Fitting a nanobody to an anti-sigma factor antagonist

Our target is an anti-sigma factor antagonist from Planctomycetota, with this sequence: MPYSLSKHGAAVVAHLTGTVSGSDWVKLIDDLDELIGRGPSRVVLDLTDLESIDSSGLGSIVQLVSRCRMRGSAVGIANPNAFVTGVLEVTRLDQWIGVSKTVDQAIADVGMTS

And here is the nanobody we start from: QVQLQESGGGLVQAGGSLRLSCAASGNTFSIYTMGWYRQAPGKEREFVAAILNVGITAYADSVKGRFTISRDNAKNTVYLQMNSLKPEDTAVYYCASNLTDYWGQGTQVTVSS

The two are predicted to dock like this:
């Protein structure tokens, strides 16, 4: 699956590319759990290079954000393209999850949601 | 303010079925993602299922193929059809509006072996 994880201080950034299936999202969620451990953390989904998102991907985002919030973690979305932005707006996920135009802004935003 | 009331819980034998309902009052139901979570004794509350305003669904791996979430926007109600129940499904089930923003009081589901 085309994603990579990196640490930026207290935040973990997941950089997603292309189009990902539901099984790829499950693997991403498992890798995040392993990297973050049990404590509260700050997660940014970097969608800069994500071309599209389907219904499976939307369900996976809901599951990921739900899991993070149950653990007290903050989560945000960075730099979706116009198509993905429109999907997030129609589903109103953009009102539940913070969306920022840049990765740096998303990192700052999740750092302020203690 | 949103008020959520779960119903339909109870005692059922393994392999059986139950249908949970969650009636919502107050805010605009049709624009929010609705969800079901559960908490077994001594465990953290965990995600079970969600349904987006556009009807897209998501399920925890442990319930895929056995549970079905649905919504009736005209009745401000979300449902969880639970089939092929296992003792491991025993928990208090909570309805949530806008995923984690508003919670019901919960309904007990007990699956006996």
């Amino acid at each position: 699956m085309p994603y990579s994880l990196s640490k930026h201080g207290a935040a973990v950034v997941a950089h997603l590319t292309g189009t990902v299936s539901g099984s790829d999202w499950v693997k991403l969620i498992d890798d995040l759990d392993e990297l973050i451990g049990r404590g509260p953390s700050r997660v940014v989904l970097d969608l800069t290079d994500l071309e599209s998102i389907d219904s499976s991907g939307l369900g996976s985002i809901v599951q990921l954000v739900s899991r993070c919030r149950m653990r007290g973690s903050a989560v945000g979305i960075a730099n979706p393209n116009a198509f993905v932005t429109g999907v997030l707006e129609v589903t109103r996920l953009d009102q539940w999850i913070g969306v920022s135009k840049t990765v740096d802004q998303a990192i700052a935003d999740v750092g302020m949601t203690s | 303010q949103v008020q959520l009331q779960e119903s339909g819980g109870g005692l059922v034998q393994a392999g059986g079925s139950l249908r949970l309902s969650c009636a919502a009052s107050g805010n605009t139901f049709s624009i929010y993602t609705m969800g079901w979570y559960r908490q077994a004794p001594g465990k953290e509350r965990e995600f079970v299922a969600a349904i987006l305003n556009v009807g897209i669904t998501a399920y925890a791996d442990s319930v895929k193929g056995r549970f079905t979430i649905s919504r009736d926007n005209a009745k401000n109600t979300v449902y969880l059809q639970m089939n092929s129940l296992k003792p491991e499904d025993t928990a208090v089930y909570y309805c949530a509006s806008n995923l984690t923003d508003y919670w019901g009081q919960g309904t007990q589901v007990t699956v006996s072996s």

The site is mostly helical. One stretch of the target, from S55 to R71, offers small polar residues alongside L58, V62 and M70. Another, from V90 to W96, is largely hydrophobic, with a positively charged R92 in a loop. At the start, the binder's framework residues Y37, R45, F47 and W103 lie against the first stretch, while its CDR2 and CDR3 loops reach both. Numbers run sequentially along each chain, without any antibody numbering scheme.

Every structure and binding effect you will meet is a prediction, and nothing has been measured. Each design makes one or more swaps in the incumbent, the best binder so far, and is compared with it.

We begin with I31R, in CDR1, which scores above the starting nanobody. The isoleucine rests against the target's R92, and the arginine does too, now bringing positive charges together. That should be unfavorable, so this contact hardly explains the gain. Elsewhere, the binder's N98 settles against the target's W96, while its T100 leaves the target's M70. This design becomes the incumbent.

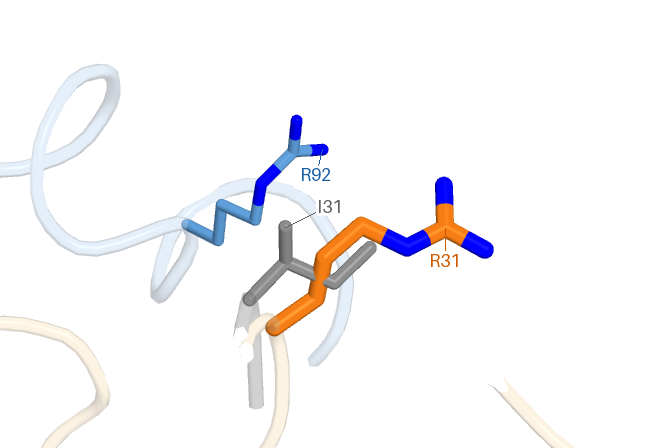
I31R beside the target's R92, with the old side chain gray, the new one orange and target residues blue. Each close-up shows one of several predicted models, with close polar atoms joined by dashes; the text counts only contacts that most of the models share.

Next comes N53S/A58N, both in CDR2, and it ranks worse. The binder's N53 hydrogen-bonds to the backbone of the target's V90 and leans on T91; serine bonds to the T91 backbone instead. The new N58 touches the target's G59, as alanine does. Either swap could be responsible, and neither is kept.

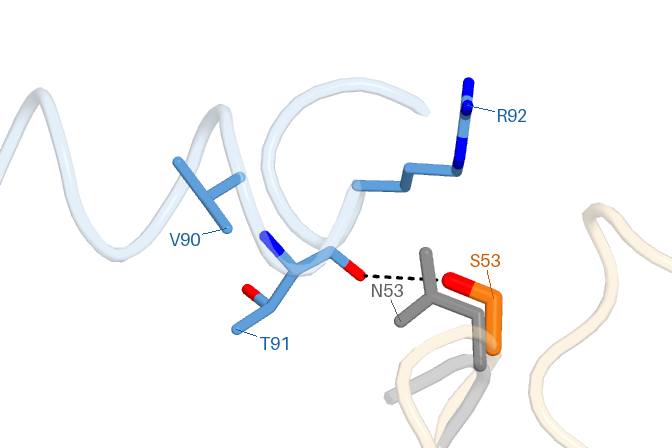
N53S with the target's V90, T91 and R92.

With L52F, also in CDR2, the modelled interaction gets stronger. Leucine touches the target's V62, T91 and L93; phenylalanine keeps T91 and L93, and the pose shifts. The binder's F47 now reaches V62, its V54 meets V90, and its T100 hydrogen-bonds to W96, while R31 and N53 loosen their hold on the target. The flat, nonpolar ring plausibly seats the whole nanobody better. We carry F52 forward alongside R31.

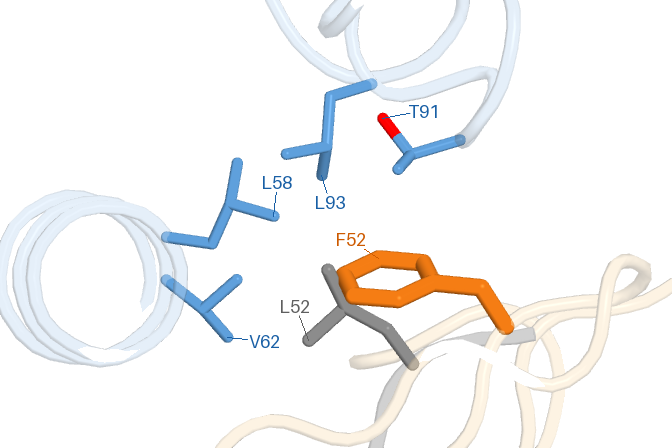
L52F among the target's L58, V62, T91 and L93.

F52I/N53E scores far below this new incumbent. The model cannot place the binder reliably, so we have no new contacts to read. The swaps remove the ring from the target's T91 and L93 and add a negative charge at a position that only grazes V90, T91 and R92. Their effects cannot be separated.

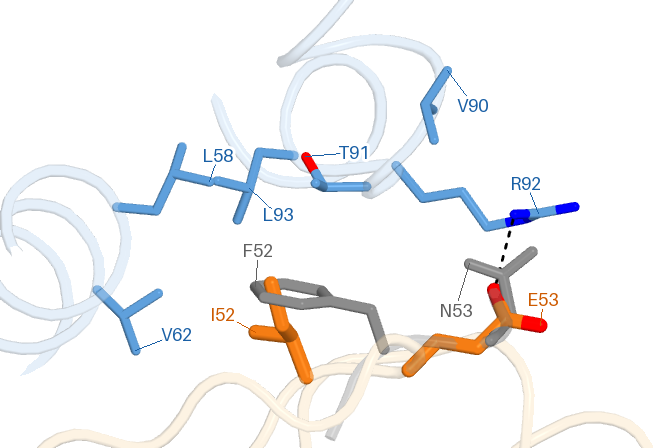
F52I/N53E near the target's V62, V90, T91, R92 and L93.

Turning to CDR3, L99W ranks far worse. Leucine sits against the target's V62 and W96, and tryptophan keeps both while adding L93. But the binder's neighboring T100 loses its contact with the target's S66 and its hydrogen bond to W96. The bulky ring may be pushing the loop out of place, so touching more of the target need not help.

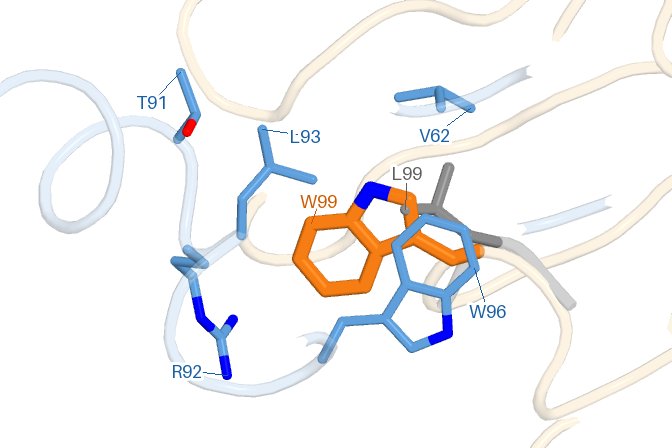
L99W with the target's V62, L93 and W96.

F52N makes the modelled interaction much weaker. Where phenylalanine covers the target's T91 and L93, the asparagine version yields no dependable arrangement of the two proteins. A polar amide is probably a poor substitute on this greasy patch.

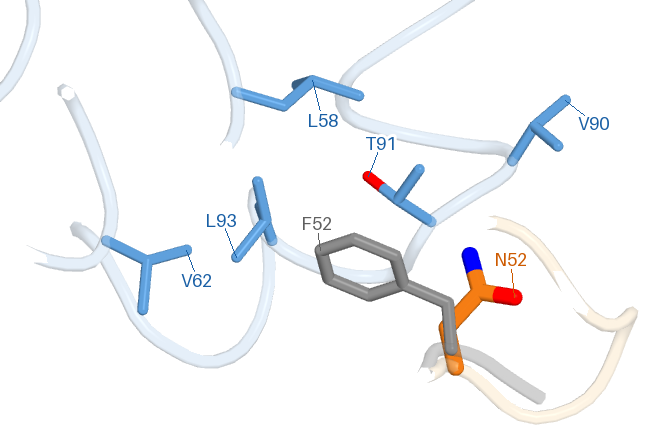
F52N laid onto the earlier design's pose, near the target's L58, V62, V90, T91 and L93.

F52S also lands far below the incumbent, and again the binder's placement is uncertain. Serine is both small and polar, so we would expect it to leave bare much of the surface that the ring covers on the target's T91 and L93.

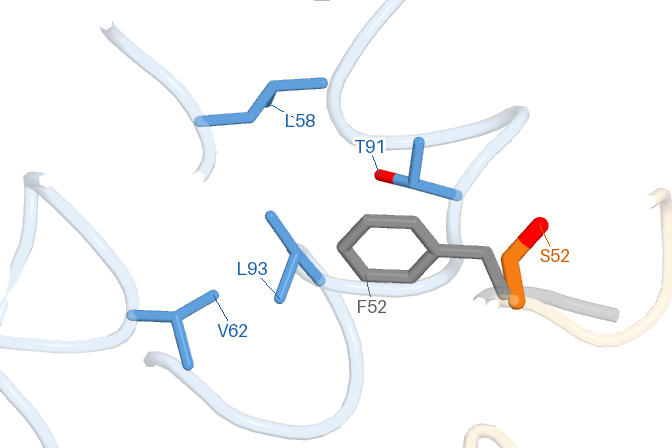
F52S laid onto the earlier design's pose, near the target's L58, V62, T91 and L93.

The pair A58I/L99V ranks worse. At binder position 58, alanine touches the target's L58, whereas isoleucine meets G59 and V62. At 99, the shorter valine keeps W96, trades V62 for V65, and makes a backbone hydrogen bond to R69. The binder's N53 regains its bond to V90, but its T100 comes away from W96 altogether. That loss may matter, though we cannot assign it to either swap.

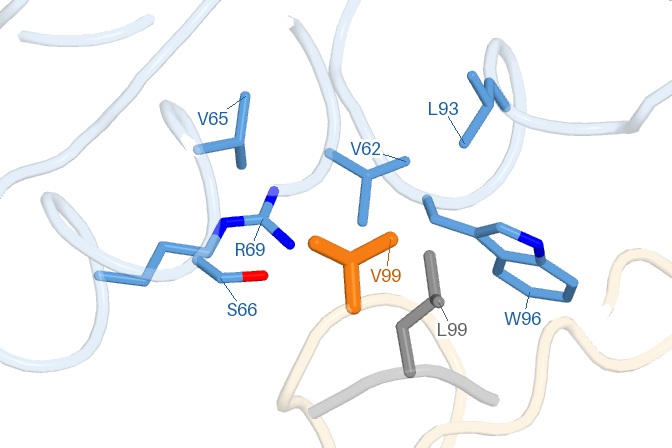
L99V with the target's V62, V65, R69 and W96.

Now F52Y, which scores far below the incumbent. Tyrosine meets the target's T91 and L93 just as phenylalanine does, and the binder's I56 even gains a contact with T91. The contacts do not explain the drop. One possibility is that the added hydroxyl is buried without a hydrogen-bonding partner.

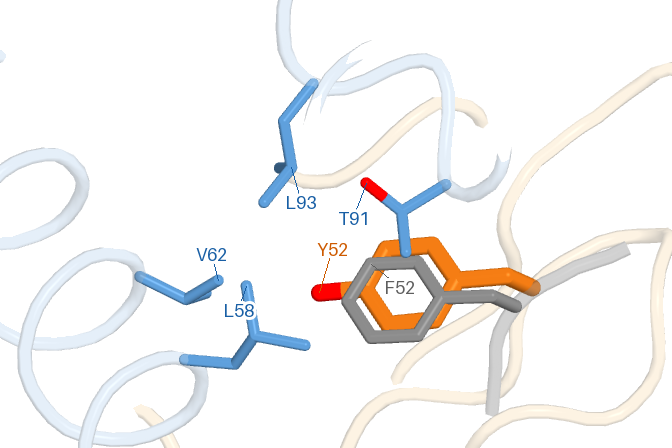
F52Y among the target's L58, V62, T91 and L93.

For T100F, in CDR3, the modelled interaction is much weaker. Threonine nestles against the target's S66 and W96 and hydrogen-bonds to the latter. Phenylalanine has no side-chain group for that bond and only brushes W96. New contacts from the binder's F52, N53 and I56 do not make up the difference, which suggests that this spot suits something compact with a hydroxyl.

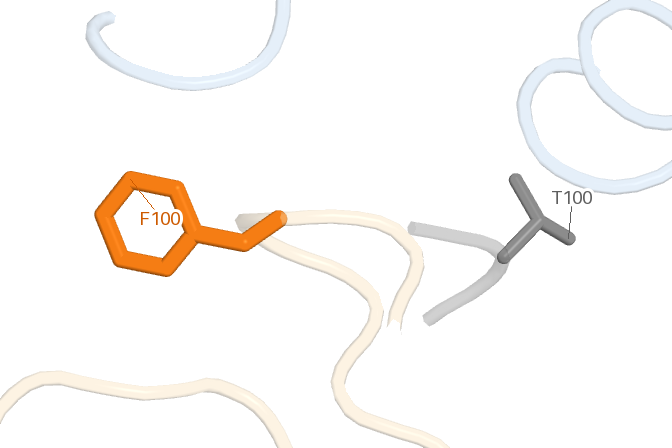
T100F, with the old binder laid onto the new pose and no target residue near enough to draw.

T33W/N53W, spanning CDR1 and CDR2, ranks far worse. Both original residues make only glancing contact around the target's T91. W33 reaches the target's V62, but W53 finds no lasting partner, and the binder's T100 loses its hydrogen bond to W96. The added bulk may disturb the fit, though we cannot say which ring does it.

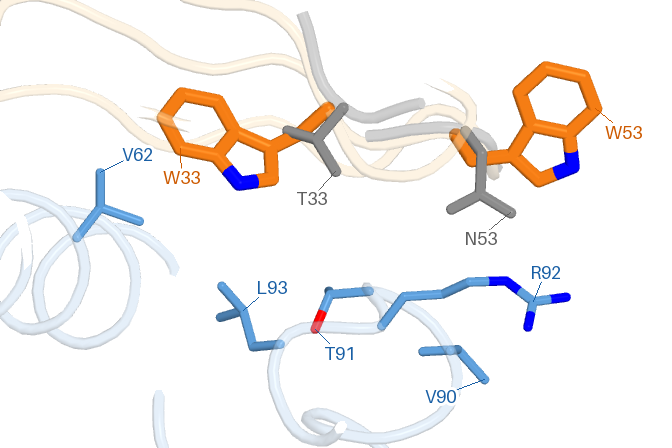
T33W/N53W near the target's V62, V90, T91, R92 and L93.

F29S/R31S, both in CDR1, scores above the incumbent. Position 29 has no persistent contact with the target before or after. Serine at 31 has none either, but it removes the positive charge beside the target's R92, and the binder's Y32 now rests against that arginine. Relief of repulsion is a reasonable guess, although arginine earlier outranked isoleucine here and F29S may contribute. Both serines join F52 in the new incumbent.

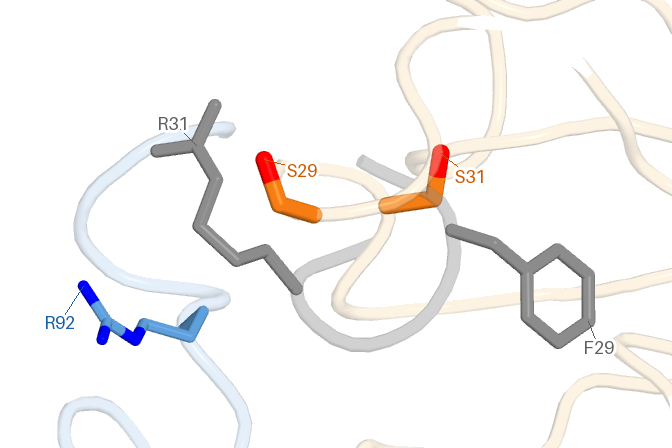
R31S and F29S, with the target's R92.

With T100S, the modelled interaction becomes much weaker. Serine keeps the hydrogen bond to the target's W96 but loses threonine's close fit against S66 and W96. The side chains differ by just a methyl group. Put this beside T100F, and the position seems to need both the hydroxyl and the small branched shape.

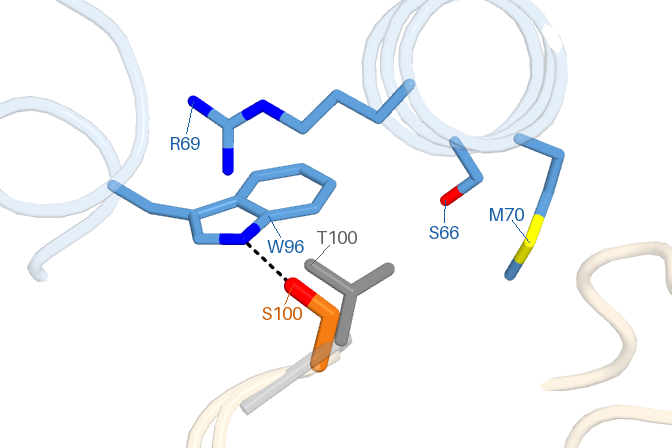
T100S with the target's S66, R69, M70 and W96.

F52L/A58F falls far below the incumbent. Leucine still touches the target's T91 and L93, and the binder's new F58 spreads over L58, G59 and V62. Meanwhile the framework residue D61 loses the target's V26. We have already seen leucine rank below phenylalanine at 52, so it likely bears part of the cost, and a ring at 58 does not rescue it.

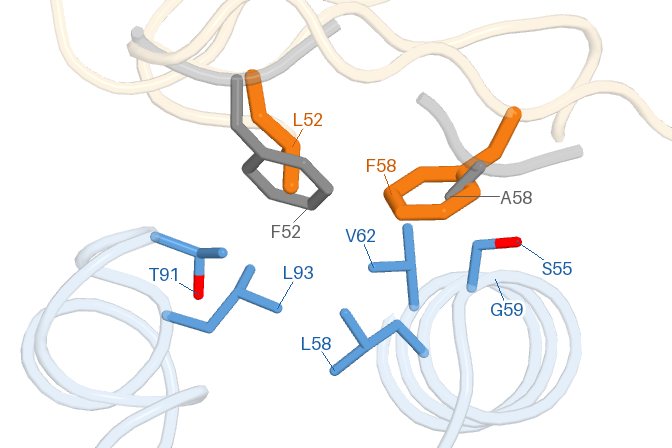
A58F and F52L near the target's L58, G59, V62, T91 and L93.

T57D/N98L, in CDR2 and CDR3, ranks worse. Position 57 skims the target's S55 either way. Leucine at 98 lies against W96 and bonds to it through the backbone, where asparagine makes little contact. But the binder's L99 moves from the target's V62 toward R92 and Q95, and its T100 loses S66 and the bond to W96. Even with a new hydrogen bond from the binder's T33 to the T91 backbone, the rearrangement looks like a poor trade, whichever swap drives it.

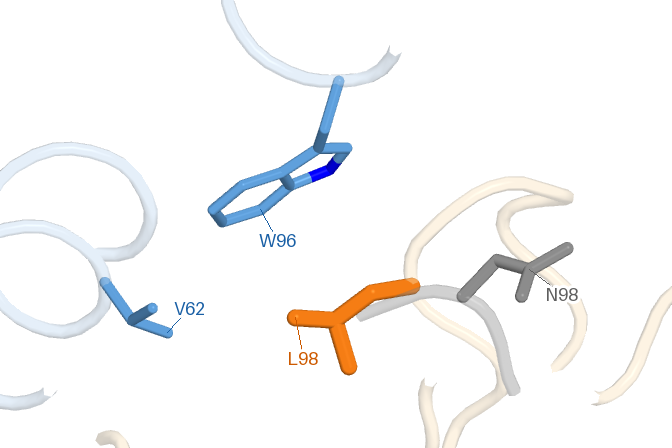
N98L with the target's V62 and W96.

L99K scores far below the incumbent, and the model settles on no trustworthy complex. Lysine would bring a charge to where leucine meets the target's V62 and W96, and burying a charge among nonpolar groups is usually costly.

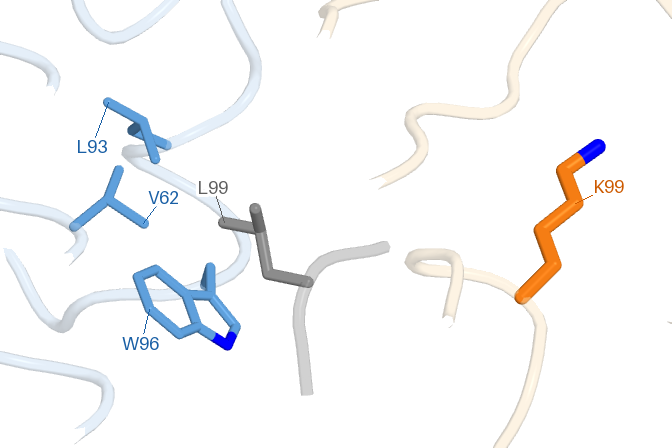
L99K laid onto the earlier design's pose, near the target's V62, L93 and W96.

F52L/D101Y ranks far worse too, with no reliable docking to inspect. It takes the ring off the target's T91 and L93 and replaces a CDR3 aspartate that only grazes W96. Since leucine at 52 is already suspect, we learn little about tyrosine at 101.

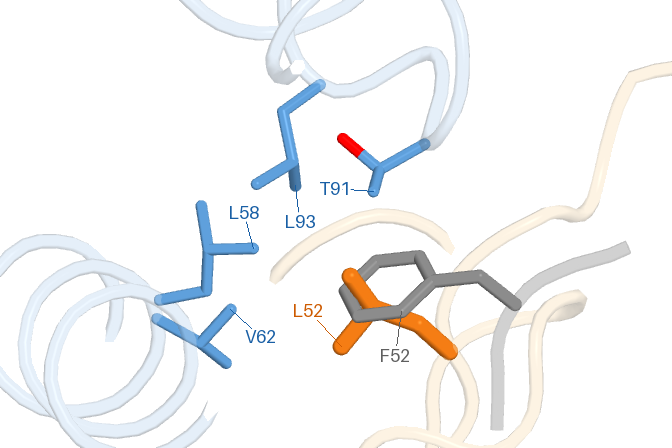
F52L among the target's L58, V62, T91 and L93.

L99A leaves the modelled interaction much weaker, and the binder's position is again unresolved. Alanine is nonpolar, but probably too short to span the target's V62 and W96 as leucine does. Taken with tryptophan and lysine, this suggests that size and chemistry both matter here.

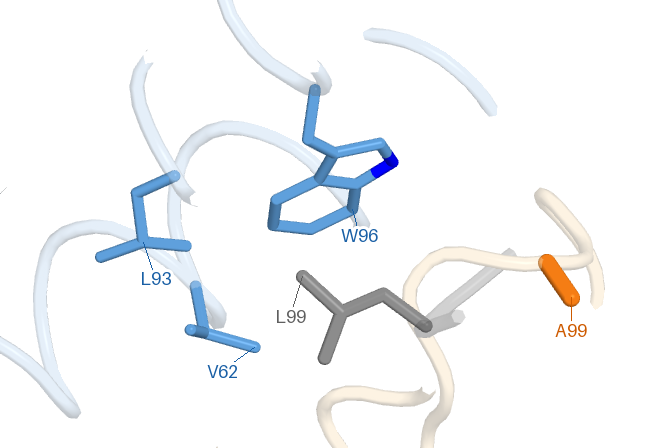
L99A laid onto the earlier design's pose, near the target's V62, L93 and W96.

So the best design overall is the one reached with F29S/R31S. Relative to the start it carries F29S/I31S/L52F, it ranks far better, and its interface is predicted with confidence.

Here is its sequence: QVQLQESGGGLVQAGGSLRLSCAASGNTSSSYTMGWYRQAPGKEREFVAAIFNVGITAYADSVKGRFTISRDNAKNTVYLQMNSLKPEDTAVYYCASNLTDYWGQGTQVTVSS

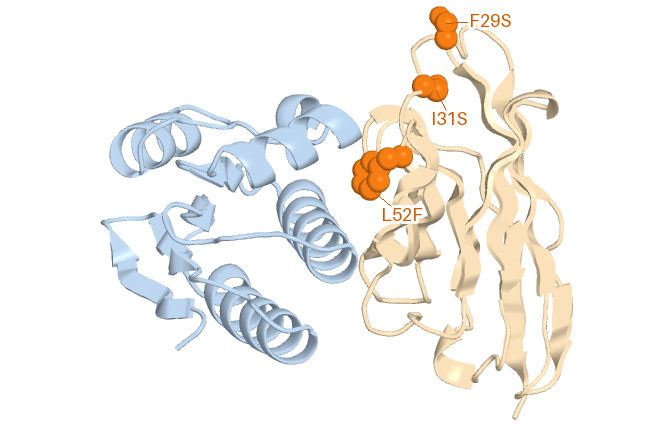
The whole final complex, with the target pale blue, the binder pale orange and side chains that differ from the start as orange spheres.

What, then, does this target want? The predictions favor phenylalanine at binder position 52, against the target's T91 and L93; a medium-sized hydrophobic leucine at 99, across V62 and W96; and threonine at 100, fitted against S66 and W96 and hydrogen-bonded to the latter. More tentatively, they favor serines at 29 and 31, tested only together, with Y32 beside the target's R92.

Around that core, the modelled framework supplies a broad supporting surface, which no swap tests. The binder's Y37 hydrogen-bonds to the target's S66 and joins R45 and W103 around M70, and its F47 covers G59, V62 and Q63. The binder's E44 forms a salt bridge with the target's R71, and its K64 hydrogen-bonds to S56.

The predictions argue against polar or smaller residues at 52, and even against tyrosine; against charge or a large change of size at 99; and against either trimming threonine 100 or replacing it with a ring. Above all, they warn against adding bulk just to gain contacts, especially when it pulls the binder's T100 away from the target's W96.